User: A tyrosine sits between two cysteines in a loop of my target, a lipocalin family protein from an unclassified Hymenobacter. How does my minibinder meet that site?

Target: MKLLYASLLLCSISACKPDKDAGPAIIVGRWQLTSVECYCVPSPTPNVAVEFKADGSVVFYKDNKEEARGTYAFTTGKTPCSPNDVPVLELKTSSAFPSGSPAYTIKPSELVIDYGLCVDLFRMTYRRD

Starting binder: QVTFNVRLDGGPTAEEFEREIEAALAEAGLPDIKVNVKEIGKDDDPNRKRFRVEADDVDPDDLLFAILPALIKLYQAAQ

Folding the sequences together gives this model.
Amino acid sequence: MKLLYASLLLCSISACKPDKDAGPAIIVGRWQLTSVECYCVPSPTPNVAVEFKADGSVVFYKDNKEEARGTYAFTTGKTPCSPNDVPVLELKTSSAFPSGSPAYTIKPSELVIDYGLCVDLFRMTYRRD
Amino acid sequence: QVTFNVRLDGGPTAEEFEREIEAALAEAGLPDIKVNVKEIGKDDDPNRKRFRVEADDVDPDDLLFAILPALIKLYQAAQ
């Protein structure tokens, strides 16, 4: 019986090896909002966090209270800033914010979600918790 | 209070923008917030309108996060 458990654990390691690129899996985890770019009156950055889970679920928090939850997916689509299909982060949540299909940039400790700053919508920058 | 520039061909009326912000606030659990939207002139771009968005008795951050989905919906409708 002990040998069967060891065999199952070894098989899972090869399937979990990450790609060398900063791909979608790097988004998994909790991210704290650090800036909002908009054509609006500056204010202190809202206390917003977003958590992306490996199962494809996402949760948004404001002031450490859940505000919305749903699913995320990496797909292609049009944005206000591009007439052609580009990589987008599809967010389908229980609330109008943050639902949408914004463009994104993901680095190990920086996540940028751009709903369309080029047309005066919001661009949001997060840091990994 | 916040002020926004919105670039839309034919753009929303102030009433349409107000309605969409109130809808987004309601979805966020704030259904009784009254929002006042006023068109305050034209941008340097002739295809762009500018609006002033005001509300009492609401957290400024909650208003800000209602404005974004309202703008997205109105931008998509203008395409």

Reply: That tyrosine is target Y39, and F4 on the binder's first strand rests against it. The binder's second helix covers a largely hydrophobic surface that includes target P46, F97, Y115, L121 and F122, with salt bridges to target K62 and D120 nearby. All structures and outcomes here are computed predictions, and none is confirmed by experiment. Each mutant is compared with the template, meaning the best binder so far.

User: What do L64M and P69W do in the second helix?

Reply: Binder L64 touches target F122, and P69 lies against target A96 and F97. The mutant is predicted to bind far worse. It has no reliable placement, so new contacts are unknown. Tryptophan may be too bulky for the proline's space, but the two mutations cannot be separated.

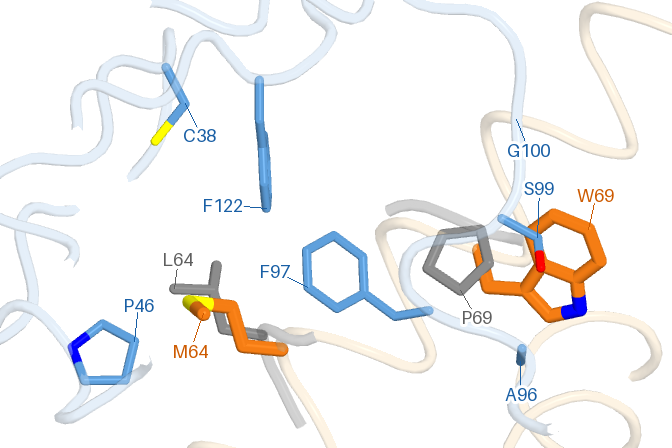
P69W and L64M near target A96, F97 and F122, with old side chains gray, new ones orange and target residues blue. Throughout, dashed lines are the polar contacts of just the one model drawn; the text follows the consensus of the predictions, so the two can differ.

User: How about E27Q with I72E?

Reply: E27, in the first helix, hydrogen bonds to the backbone of target A96, while I72, in the second, contacts target Y115. The modelled interaction gets much weaker, and no dependable pose emerges. Burying a charge in place of isoleucine is a plausible cost, though E27Q may contribute.

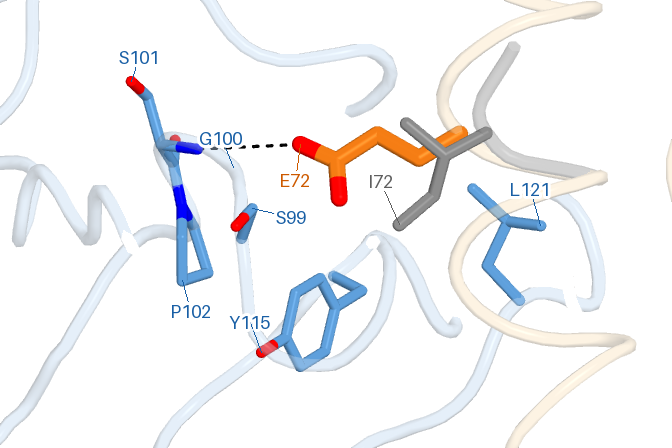
I72E beside target Y115 and L121.

User: And D59Y with L71V?

Reply: Binder loop residue D59 forms a salt bridge with target K62, close to the like charge of target D63. Helical L71 touches target L121. This pair underperforms badly in silico, leaving the binder's position uncertain. Removing the charge pair, shortening the hydrophobic side chain, or both could be responsible.

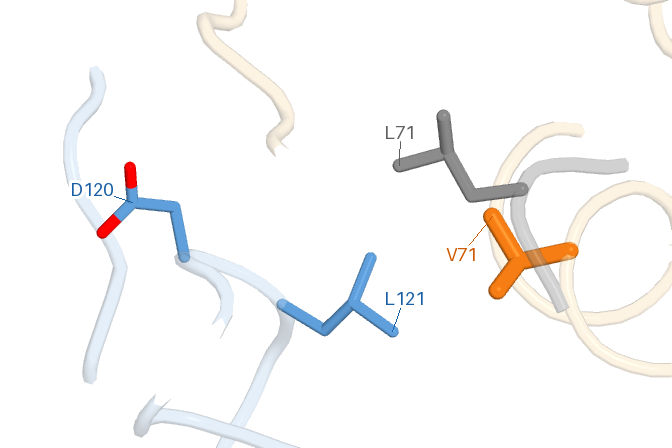
L71V near target D120 and L121.

User: What happens with F4L and L68F?

Reply: Binder F4 meets target Y39, C40 and F122, and mid-helix L68 meets target F97, Y115 and F122. Predicted binding is worse. Binder F68 keeps the same partners and R7 gains a hydrogen bond to the backbone of target C118, but L4 retains only target C40. The lost ring may matter, although F4L is not isolated.

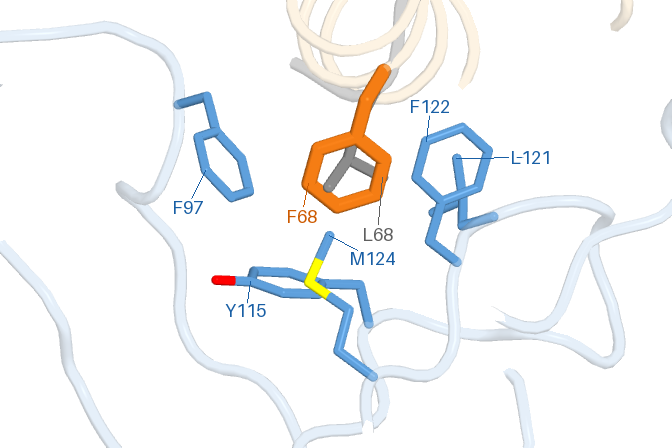
L68F among target F97, Y115 and F122.

User: What about N5Q plus D61N?

Reply: N5, on the first strand, only grazes target Y39 and D120, while D61, early in the second helix, rests on target P46. The modelled interaction gets weaker. Binder Q5 makes a backbone hydrogen bond with target Y39 and N61 keeps its contact, so the contacts do not explain the decline.

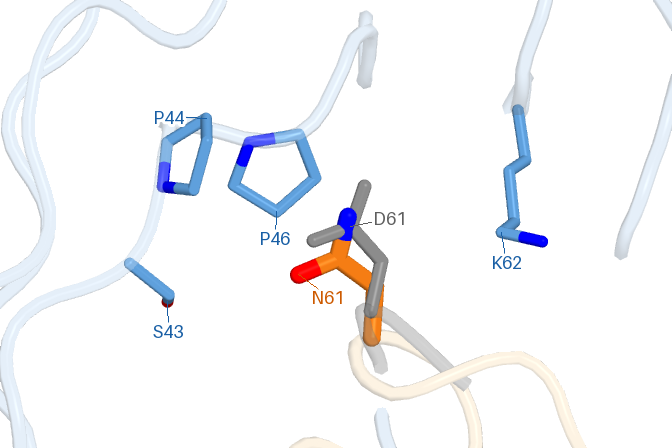
D61N near target P44, P46 and K62.

User: How do L8R and E27D fare?

Reply: L8 sits in a loop with no lasting target contact, and E27 has its hydrogen bond to target A96. The mutant outperforms the template in silico, so both mutations carry forward. Neither new residue touches the target steadily, but the pose shifts. Binder R7 now lies against target V119 and bonds to its backbone, and binder D61 pairs with target K62, while binder R48 and D59 lose their salt bridges. The benefit seems indirect and cannot be assigned to either mutation.

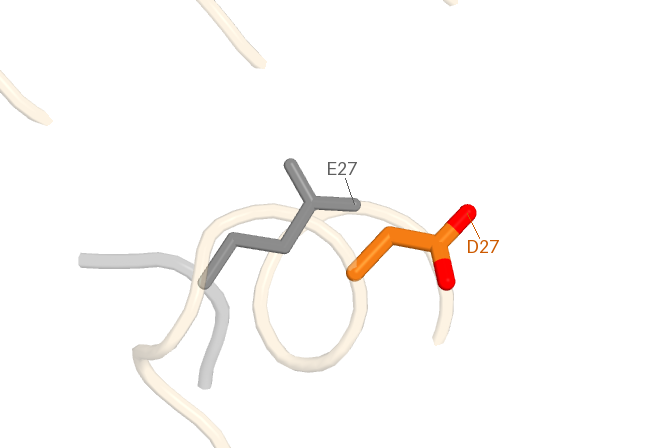
E27D, with the old binder laid onto the new pose and no target residue close enough to draw.

User: What does L71A do alone?

Reply: Binder L71 leans on target L121. With alanine, the design is predicted to bind much worse and finds no convincing pose. A methyl group probably cannot reach far enough to preserve that hydrophobic contact.

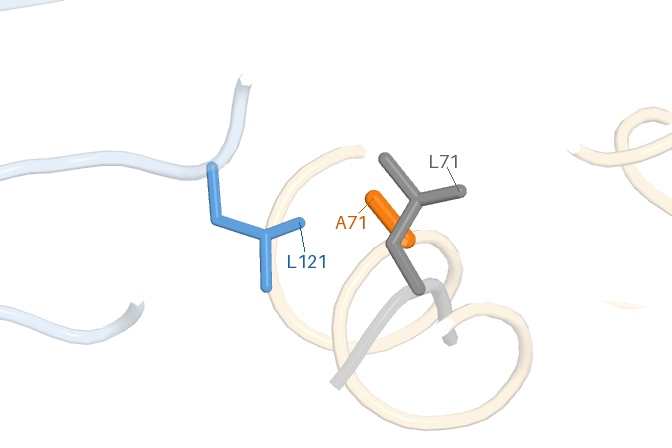
L71A opposite target L121.

User: And F65R?

Reply: In the template, helical F65 nestles among target P46, V48, F60, K62 and F97. The modelled interaction gets far weaker, with no trustworthy placement. Arginine likely suffers from bringing charge into a mostly nonpolar pocket beside a lysine.

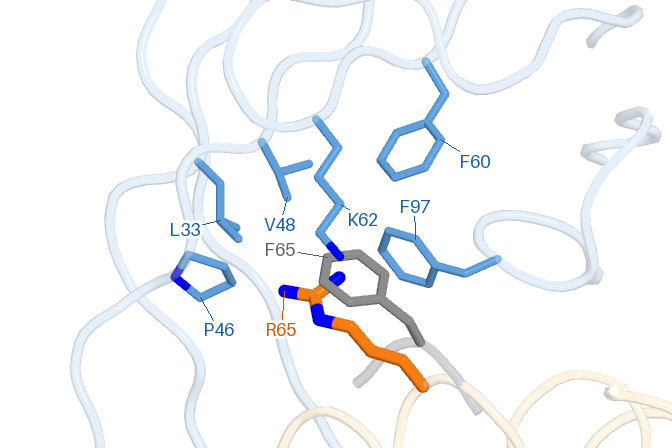
F65R laid onto the earlier design's pose, near target P46, V48, F60, K62 and F97.

User: What about the opposite charge, F65E?

Reply: It replaces the same ring in the same pocket, and it underperforms heavily in silico. Again the pose is unresolved. Glutamate could in principle pair with target K62, but the results with both charges suggest that nonpolar packing matters more here.

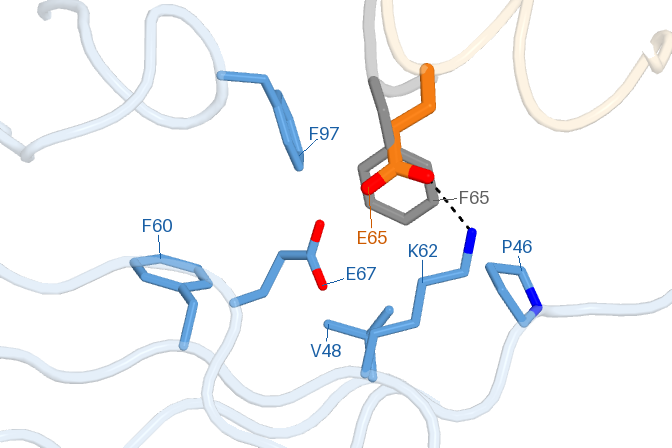
F65E among target V48, F60, K62 and F97.

User: How does L64F do?

Reply: Binder L64 now touches target P46, F97 and M124. The mutant is predicted to bind worse. The pose shifts, and the new ring meets target V36, C38 and F122. Binder R7 gains a backbone hydrogen bond to target D120 but loses its salt bridge there and its backbone bond with target V119. Accommodating the larger ring may cost more than it returns.

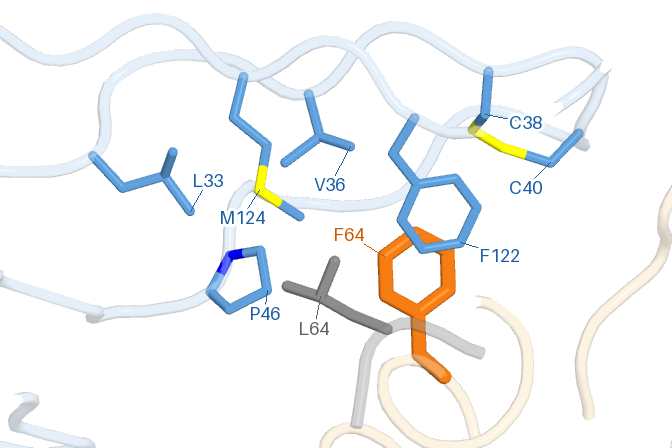
L64F near target V36, C38, F122 and M124.

User: And L64F together with F65L?

Reply: Binder L64 starts on target P46, F97 and M124, with F65 in the pocket around target V48. The modelled interaction gets stronger, and this mutant becomes the template. In a shifted pose, binder F64 contacts target V36, C38 and P46, and L65 contacts target P46, V48 and K62. Binder F4 reaches target C38 and N5 engages target Y39, although R7 loses contacts. Since L64F alone underperforms, F65L makes the difference in this background, perhaps by giving the neighboring ring room to settle.

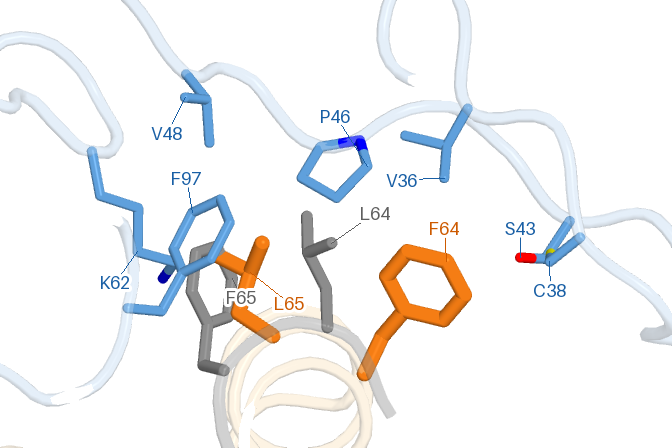
F65L and L64F with target V36, C38, P46, V48 and K62.

User: What does D61S do?

Reply: Binder D61 rests on target P46. Serine underperforms in silico. It keeps that contact and hydrogen bonds to target K62, but binder N5 and D27 lose hydrogen bonds to the backbones of target Y39 and A96. A negative charge near the lysine may help even without a steady salt bridge.

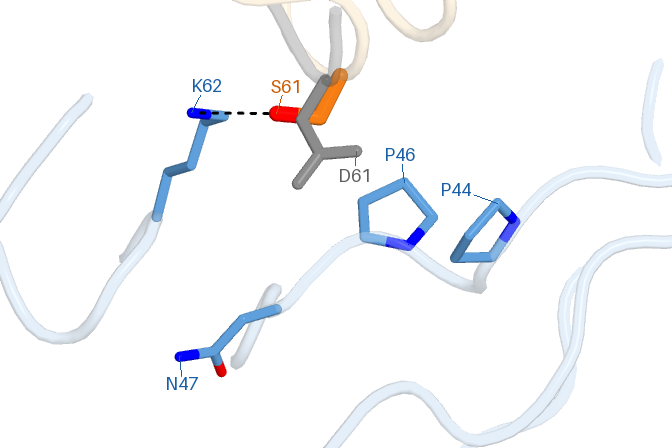
D61S beside target P46, N47 and K62.

User: How about R50K with L65Y?

Reply: R50, on the third strand, has no consistent target contact, and L65 touches target P46, V48 and K62. Predicted binding is far worse. Binder K50 stays unengaged and Y65 adds target F97, yet binder T3, F4 and N5 lose contacts along the target's tyrosine loop. A larger, more polar side chain may disturb the fit, though R50K cannot be excluded.

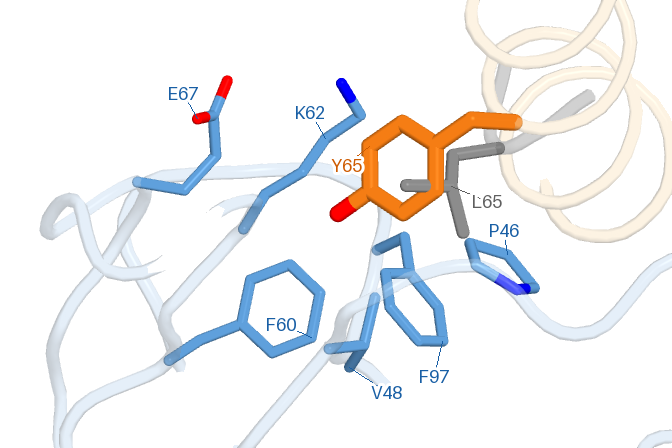
L65Y among target P46, V48, K62 and F97.

User: What comes of F4L with L68E?

Reply: Binder F4 now lies on target C38 and C40, and L68 on target F97 and F122. The modelled interaction gets weaker. Binder L4 keeps only target C40, while E68 contacts target Y115, L121 and F122 and hydrogen bonds to the last one's backbone. That bond may not repay burying a carboxylate, and the smaller strand residue could also hurt.

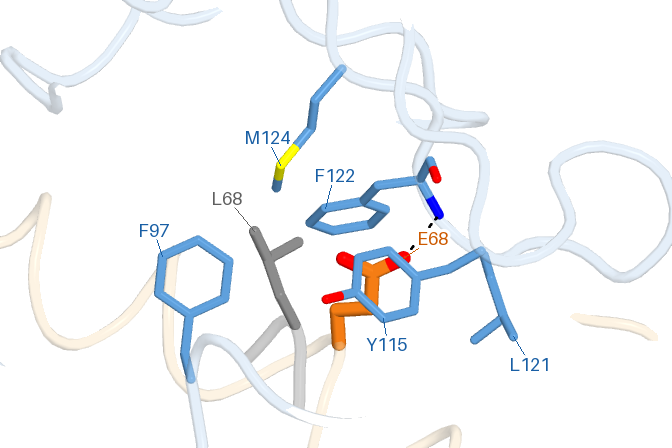
L68E near target F97, Y115, L121 and F122.

User: And D61M with I72M?

Reply: Binder D61 touches target P46, and I72 touches target Y115 and F122. In silico, the mutant underperforms by a wide margin. Binder M61 stays on target P46 and M72 meets target Y115 and L121, but the pose shifts and binder L65 leaves target V48 and K62. Either the lost charge or the longer, more flexible side chains might unseat the helix.

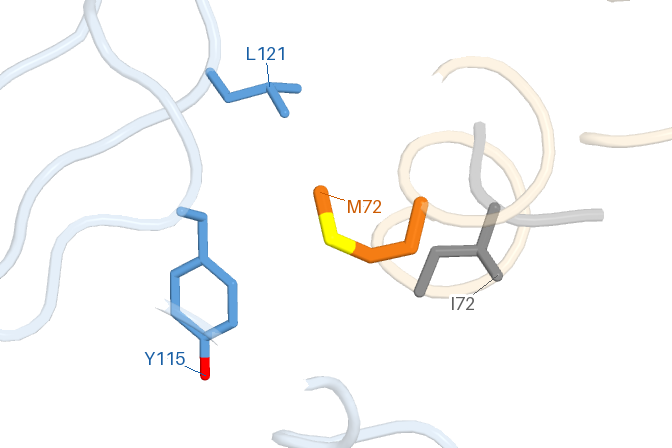
I72M near target Y115 and L121, with the old binder laid onto the new pose.

User: What about N5D?

Reply: Binder N5 lies against target Y39 and hydrogen bonds to its backbone through both main chain and side chain. The mutant is predicted to bind better and becomes the template. Binder D5 keeps only the main-chain bond. Elsewhere, binder V2 gains contact with target P42, T3 a hydrogen bond to the backbone of target V41, and F64 contact with target C40. The gain may come from the whole strand seating better.

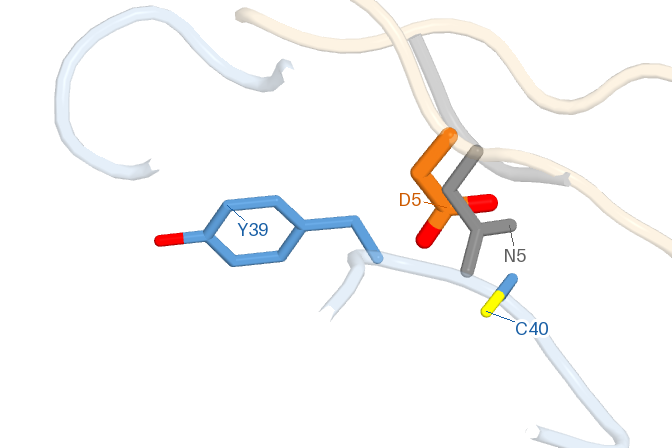
N5D beside target Y39 and C40.

User: Which design is best overall?

Reply: The one carrying N5D, L8R, E27D, L64F and F65L. It has a confidently modelled interface and is predicted to bind far better than the starting binder.

Final binder: QVTFDVRRDGGPTAEEFEREIEAALADAGLPDIKVNVKEIGKDDDPNRKRFRVEADDVDPDDLFLAILPALIKLYQAAQ

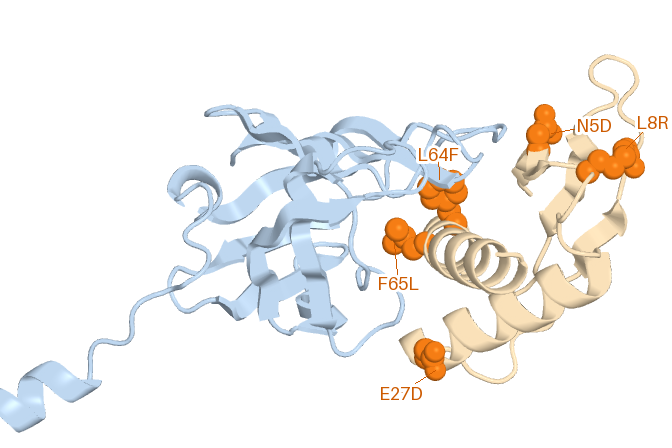
The final complex, with the target pale blue, the binder pale orange and side chains that differ from the start as orange spheres.

User: So what does this target want from a binder?

Reply: The predictions favor a strand running along the target's tyrosine loop, with binder T3 and D5 making backbone hydrogen bonds to target V41 and Y39, and aromatic F4 covering target C38 and C40.

Beside it, they favor a helix with a closely fitted hydrophobic face. Binder F64 covers the target surface around V36, C38 and P46, and helps when paired with the smaller L65. Binder L68, P69, I72 and Y75 continue that face across target F97, F122, Y115 and L121. Leucine also looks worth keeping at binder position 71, although its contact is not among those in the final model. At the edges, binder D59 and D62 pair with target K62, aspartate is preferred at position 61, and binder R7 and R48 pair with target D120.

The predictions argue against charge at binder position 65, phenylalanine at both 64 and 65, alanine at 71 and serine at 61. On the less certain evidence of paired mutations, they also disfavor shrinking binder F4, placing tyrosine at 65 or tryptophan at 69, and putting acids at 68 or 72.